User: The target is a plasmid pRiA4b Orf3-like domain-containing protein from Verrucomicrobiae, possibly just one domain of it: MKALTFKIEHGDWSADLQLPADYDLDDLAYAILEAVGFECDHAYGFYDNLKNPYHSKQEYTLFATLGENAKPDDPGVEGTLIGTVFKPKKKLLFLFDYGDDWRFLVTCTGEADARAFKRPKLLAESGTPPTQYPDIDDDV

The starting design is a 70-residue minibinder: RPTAEELERLRRQRLVEEALLNIRAQAKDPDYDPEEIVEKAENLLESMKELGIDNEEAIEKAEELIEENR

Folding the sequences together gives this model.
């Protein structure tokens, strides 16, 4: 079974992930959030315009479930396989929480043989993950 | 205890609210035409009607976006 490897970046934090190529973008979204330590409690999407996701030619969002009127030409995240979207060197922007505007750069870094793996795998991590909900007491 | 149907209804309520936040963020982008913002808000209202999503606050906010960008 083929797997894809990814580097996920936010500021100084990064994580390297491996997912089977027949997993979908929703699986990738959950793997990213687990790696950074965020609860999956907001909407999200993947965007092909890395500078301005609001002017993407192709986007894959949770809003696709609101139907063709709200999101024409959006295949959505569920059921959209990462192996059909990504190839090595391909980048998308992952936007999570449209109120707080968390943005992660997602780079497909390669392919691997994942015959023994049937779940997302954290390969490496660097830097300090951001805090999703900072407490006021953390300002000490 | 909420039923599975009630949990799905709440999830749709939140999804619509996040969709409005997305459109409002797009409205702040100088490259977006106000007519595009109006269209996006009208399309969301249409989807809410078709899906039976009853969220009065979201409807009011969508109508505000339309009026602000008309």

Where do they meet?

Reply: The binder's first helix lies against the target's helical Leu62, Phe63 and Leu66 and its loop residues His42, Ala43, Tyr54 and Tyr98. The following binder loop reaches target Asn52 and His55, and the second helix lies near target Leu66 to Lys71. Every structure and binding outcome here is computed, and none is measured.

User: What do E18D, A19K and Q26E do?

Reply: Binder Glu18 hydrogen-bonds to target His42 and the Tyr98 backbone, close to the like-charged Asp97. Binder Ala19 touches target Phe63, and binder Gln26 touches target Tyr54. The step is predicted to improve binding and becomes the current lead.

The shorter Asp18 keeps the bond to target His42, bonds to the Ala43 backbone and avoids Asp97. Lys19 adds target Leu66 and a salt bridge to Glu68, while Glu26 stays on Tyr54. Better charge matching may outweigh contacts lost by binder Tyr32 and Asn43, but no single change can take the credit.

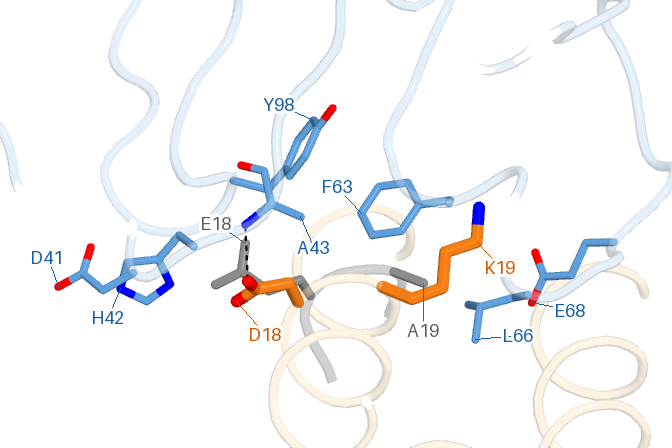
E18D and A19K near target His42, Phe63 and Glu68, with old side chains gray, new ones orange and target residues blue. Dashes in these pictures mark polar contacts in a single prediction; a bond that most other predictions lack is treated as absent in the text.

User: What about L15V with N43Q?

Reply: Binder Leu15 nestles against target Leu62, Phe63 and Leu66, while binder Asn43 grazes target Glu68. This pair is expected to hurt and is dropped. Val15 keeps the same partners and Gln43 remains peripheral, so the contacts explain little. Valine may fill the hydrophobic patch less well.

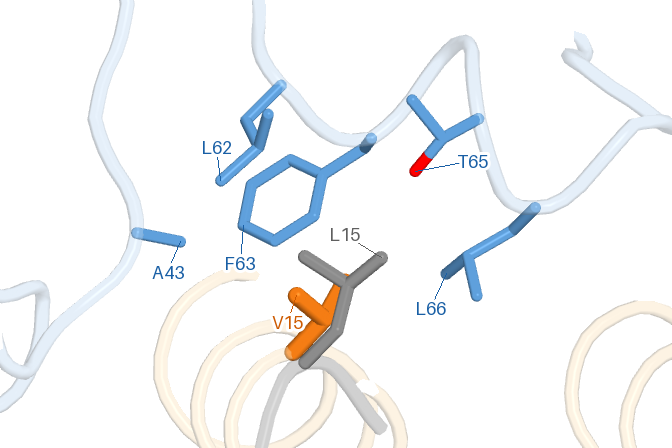
L15V beside target Leu62, Phe63 and Leu66.

User: And R14E, K19M and A25I?

Reply: Binder Arg14 bonds to the backbone of target Asp41, binder Lys19 pairs with target Glu68, and binder Ala25 touches target Tyr54. The step is predicted to impair binding severely, leaving no reliable pose. Placing an acid near target Asp41 while removing a salt bridge could be responsible.

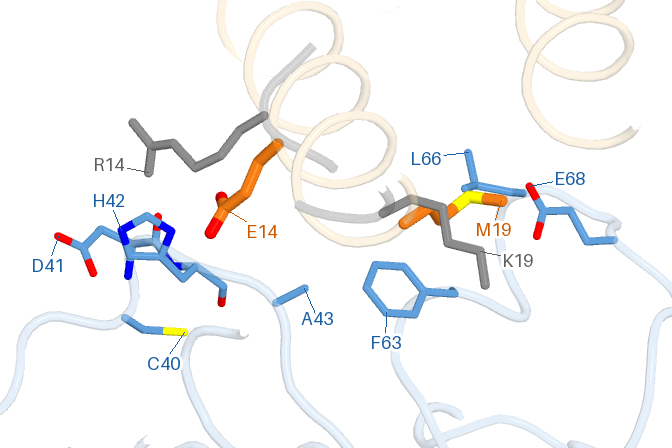
R14E and K19M, overlaid on the earlier pose, near target Asp41 and Glu68.

User: How do L21T, E26Q and E60R fare?

Reply: Binder Leu21 rests on target Tyr98 and binder Glu26 on target Tyr54; binder Glu60 has no lasting contact. Predicted binding is about the same, so the current lead stays. Thr21 and Gln26 keep those tyrosine contacts, suggesting that neither leucine's bulk nor glutamate's charge is essential.

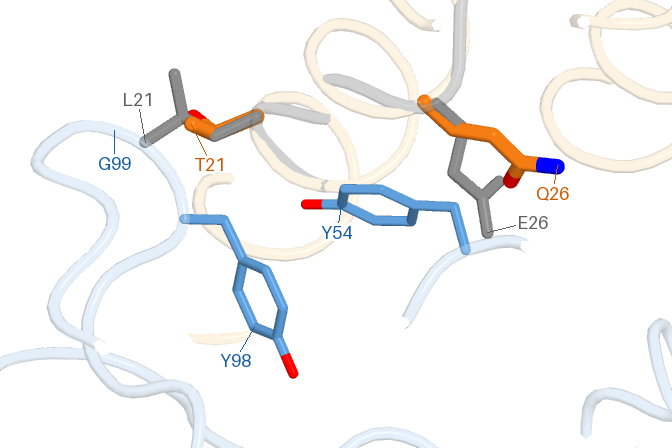
L21T and E26Q by target Tyr98 and Tyr54.

User: Suppose the changes are K19A, E36L and L51I.

Reply: Binder Lys19 reaches target Phe63, Leu66 and Glu68, binder Glu36 brushes target Lys71, and binder Leu51 touches target Leu66. These are expected to hurt badly, and the binder has no dependable placement. Alanine gives up lysine's reach, but the starting design also has Ala19, so the other changes probably contribute.

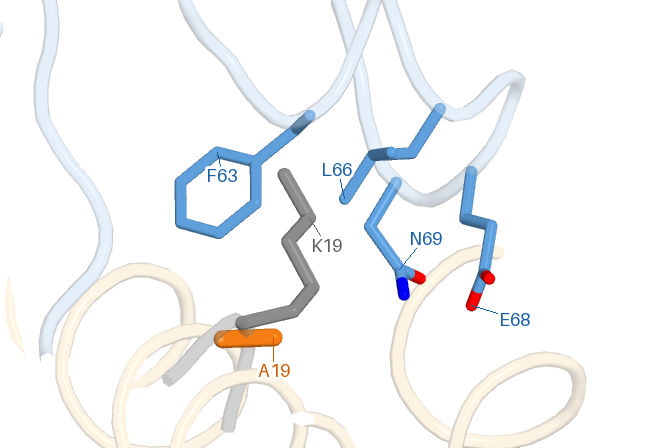
K19A near target Phe63, Leu66 and Glu68.

User: What happens with D18A, K40W and L51W?

Reply: Binder Asp18 bonds to target His42 and the Ala43 backbone. Binder Lys40 skims target Ala70 and Lys71, and binder Leu51 meets target Leu66. The combination is predicted to impair binding sharply, with no credible pose. Alanine's side chain cannot hydrogen-bond, and the tryptophans may crowd the interface edge.

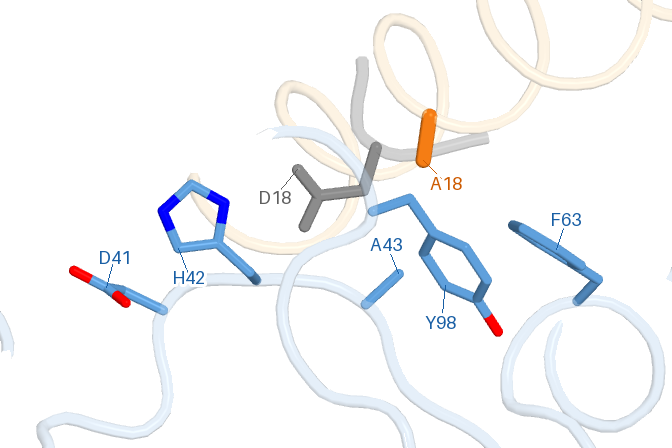
D18A beside target His42 and Ala43.

User: And L15I, D18S and K40L?

Reply: Binder Leu15 covers the patch around target Phe63, binder Asp18 holds the target's His42 loop, and binder Lys40 is marginal. This step is expected to hurt greatly, and the pose becomes uncertain. Serine may be too short to replace aspartate, and isoleucine branches differently from leucine.

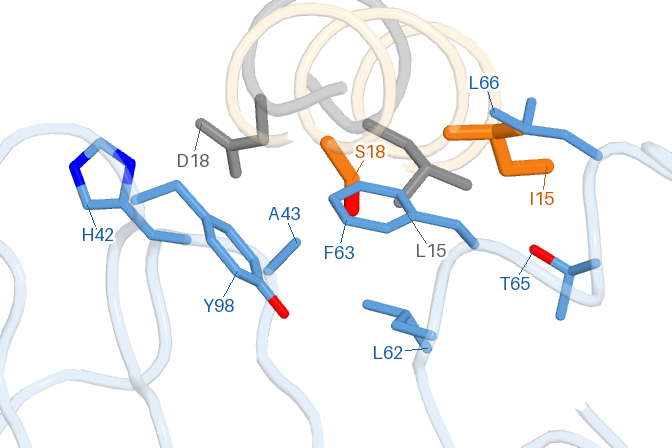
D18S and L15I, overlaid on the earlier pose, near target His42, Leu62 and Phe63.

User: What comes of D29L with E46A?

Reply: Binder loop residue Asp29 hydrogen-bonds to target Asn52 and His55, while binder Glu46 has no regular partner. The pair is expected to help and becomes the current lead. Leu29 trades those bonds for packing on target Tyr54. Covering an aromatic ring may be worth more than polar bonds that compete with water, although Ala46, which favors helix, could contribute from outside the interface.

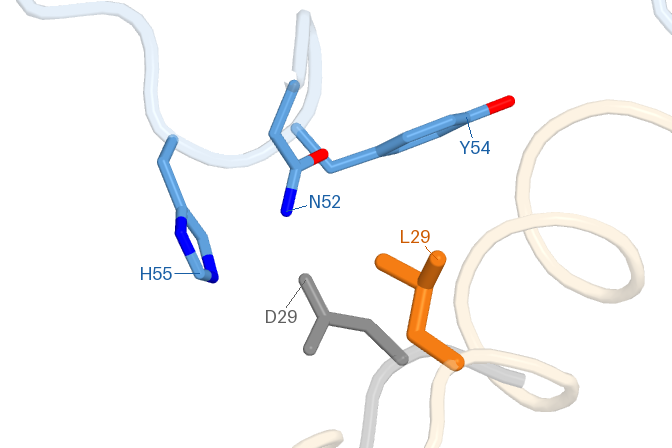
D29L among target Asn52, Tyr54 and His55.

User: How about K19R, L21H and L29F?

Reply: Binder Lys19 now lies on target Phe63 and Leu66 without its salt bridge. Binder Leu21 and Leu29 touch target Tyr98 and Tyr54, respectively. The step is predicted to impair binding greatly.

His21 adds target Gly99 and Phe29 adds target Asn52, but Arg19 loses target Leu66. Binder Glu26 also leaves target Tyr54, and binder Asp18 approaches the like-charged target Asp97. The bulkier groups may disturb how the helix sits.

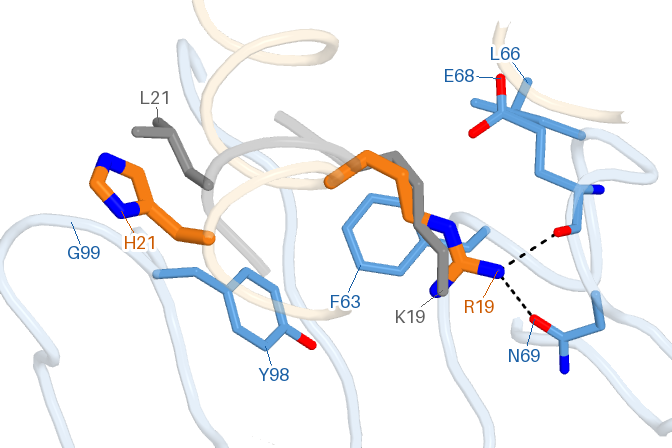
K19R and L21H near target Phe63, Leu66 and Tyr98.

User: What does L21T do alongside L51N?

Reply: Binder Leu21 touches target Tyr98, and binder Leu51 only grazes target Thr65 and Leu66. Predicted binding hardly moves, and the current lead is kept. Thr21 stays on the tyrosine and Asn51 skims the leucine. Binder Lys19 regains its salt bridge to target Glu68, with no evident net benefit.

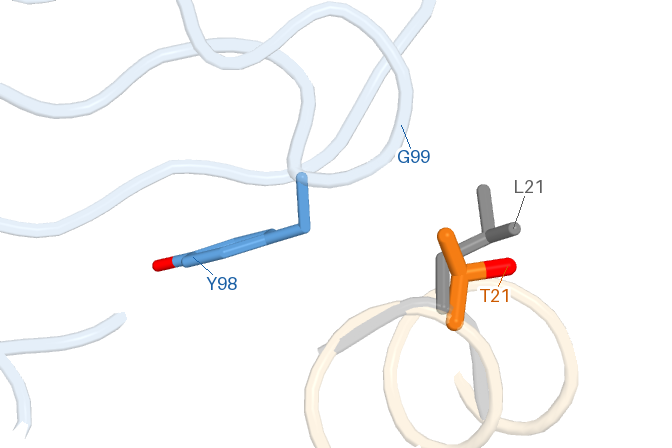
L21T beside target Tyr98 and Gly99.

User: And N22D with L51V?

Reply: Binder Asn22 sits against target Phe63 and Tyr98, with binder Leu51 at the rim near target Leu66. Together the changes are expected to hurt badly. Asp22 keeps its partners and gains a hydrogen bond to target Tyr54, but Val51 loses contact and the pose shifts. Burying a charge among aromatic rings may cost more than the bond returns.

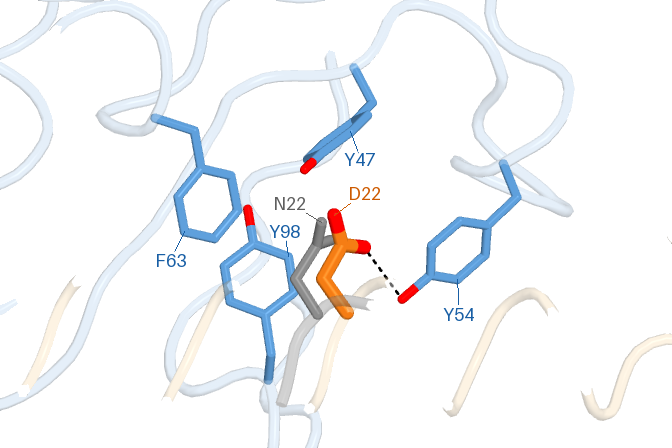
N22D among target Tyr54, Phe63 and Tyr98.

User: What about L21T, A58Q and R70Q?

Reply: Of these binder residues, only Leu21 has a steady partner, target Tyr98. The step is predicted to improve binding and becomes the current lead. Thr21 keeps that contact, neither glutamine gains one, and binder Asp18 loses its bond to target His42. The contacts do not explain the gain, and L21T appears in earlier neutral steps, so it cannot be credited alone.

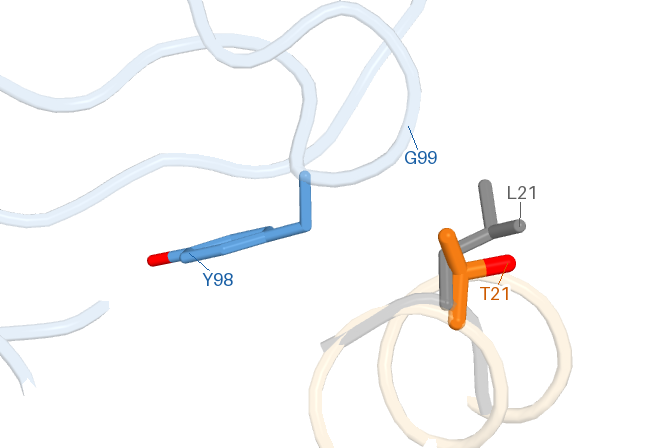
L21T against target Tyr98 and Gly99.

User: How do K19A, T21R and L29D turn out?

Reply: Binder Lys19 covers target Phe63 and Leu66, binder Thr21 meets target Tyr98, and binder Leu29 meets target Tyr54. They are predicted to impair binding severely, with no trustworthy pose. Ala19 and Asp29 undo parts of earlier favorable steps, and arginine may be too large at position 21.

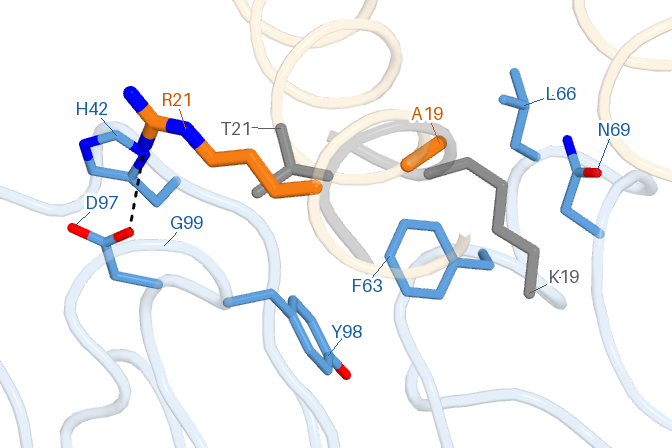
T21R and K19A near target Tyr98, Phe63 and Leu66.

User: And N22A with L51N?

Reply: Binder Asn22 touches target Phe63 and Tyr98, and binder Leu51 touches target Leu66. The pair is expected to make little difference and is not adopted. Ala22 keeps both aromatic partners, suggesting the amide is dispensable. Asn51 bonds to the target's Leu66 backbone, while binder Asp31 loses a bond to target His55.

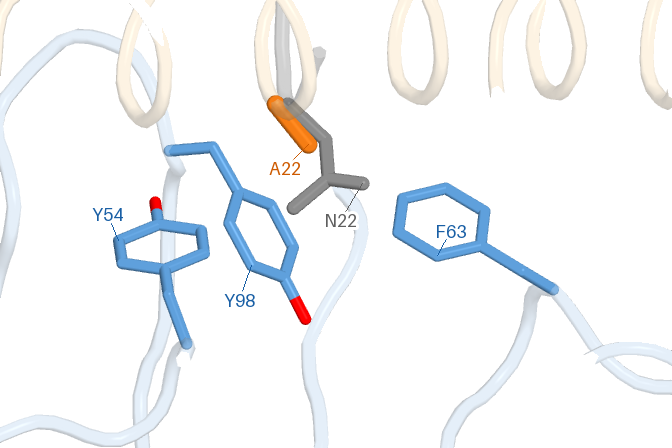
N22A among target Tyr54, Phe63 and Tyr98.

User: What follows from D18N, E26F and K40L?

Reply: Binder Asp18 bonds to the target's Ala43 backbone, binder Glu26 lies on target Tyr54, and binder Lys40 sits near the like-charged target Lys71. The step is expected to hurt greatly, and no clear pose emerges. Asparagine nearly matches aspartate in shape, so the charge may matter, though either hydrophobic change could also be responsible.

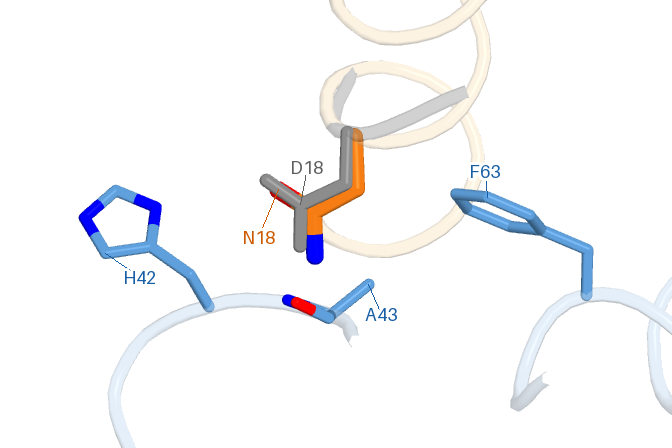
D18N, overlaid on the earlier pose, by target His42, Ala43 and Phe63.

User: What about L15F, K40R and L44A?

Reply: Binder Leu15 fits against target Leu62, Phe63 and Leu66. Binder Lys40 neighbors target Lys71, and binder Leu44 brushes target Leu66 and Glu68. This set is predicted to impair binding heavily, leaving the placement unresolved. Phenylalanine may overfill the patch, and Ala44 may loosen the binder's own helix packing.

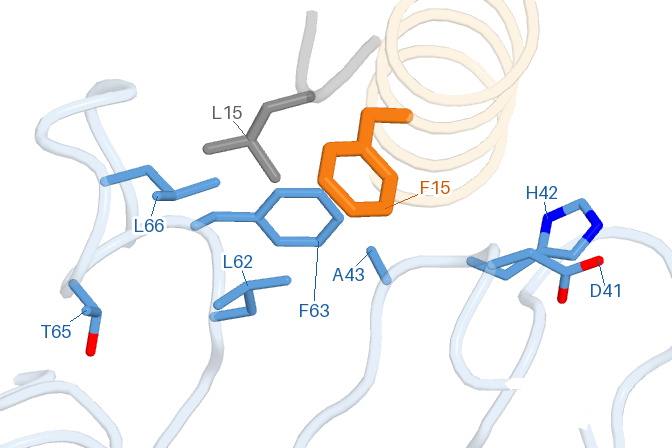
L15F near target Leu62, Phe63 and Leu66.

User: And D18F with E26Q?

Reply: Binder Asp18 is tucked against target His42, Ala43 and Phe63, and binder Glu26 against target Tyr54. The pair is expected to hurt badly, with no reliable pose. Since Gln26 is tolerated in an earlier step, the likelier cause is Phe18, a large ring unable to make aspartate's hydrogen bond.

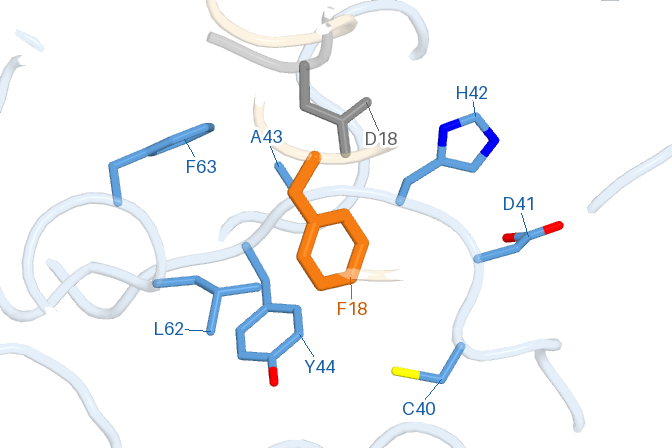
D18F by target His42, Ala43 and Phe63.

User: What do D18I and T21L do?

Reply: Binder Asp18 bonds to the target's Ala43 backbone, and binder Thr21 rests on target Tyr98. The changes are predicted to impair binding drastically, and the pose is undetermined. Earlier leads carry Leu21, which points to Ile18, a nonpolar group facing a polar backbone.

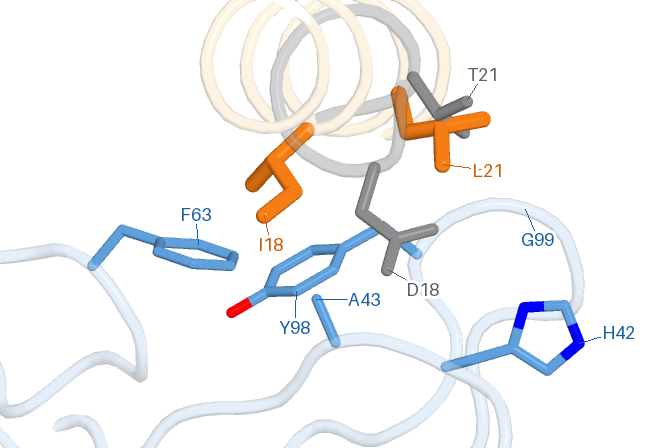
D18I and T21L near target His42, Ala43 and Tyr98.

User: Which design comes out best overall?

Reply: The one carrying E18D, A19K, L21T, Q26E, D29L, E46A, A58Q and R70Q: RPTAEELERLRRQRLVEDKLTNIRAEAKLPDYDPEEIVEKAENLLASMKELGIDNEEQIEKAEELIEENQ

Its modelled interface is confident, and it is predicted to bind far better than the start.

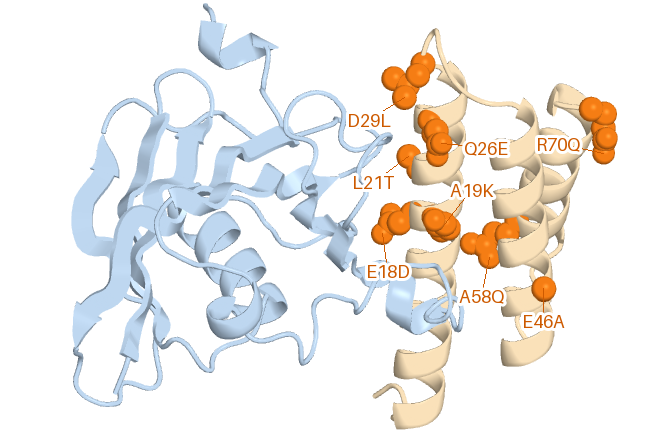
The final complex, target pale blue and binder pale orange, with side chains that differ from the start as orange spheres.

User: So what does this target want from a binder?

Reply: The predictions favor a helix presenting leucine at position 15 to target Leu62, Phe63 and Leu66, and aspartate at 18 to the target's His42 and Ala43 loop. They favor lysine at binder position 19, whose long stem covers target Phe63 and Leu66 even without a salt bridge.

The target's tyrosines appear to suit modest side chains: binder threonine or leucine at 21 and a small neutral residue at 22 against Tyr98, with glutamate or glutamine at 26 and leucine at 29 against Tyr54. Binder position 51, at the rim, accepts leucine or asparagine.

The predictions argue against a neutral residue at binder position 18, replacing Leu15, a negative charge at 22, and histidine or arginine at 21. Because every step combines changes, these preferences remain inferences, with the best support at position 18.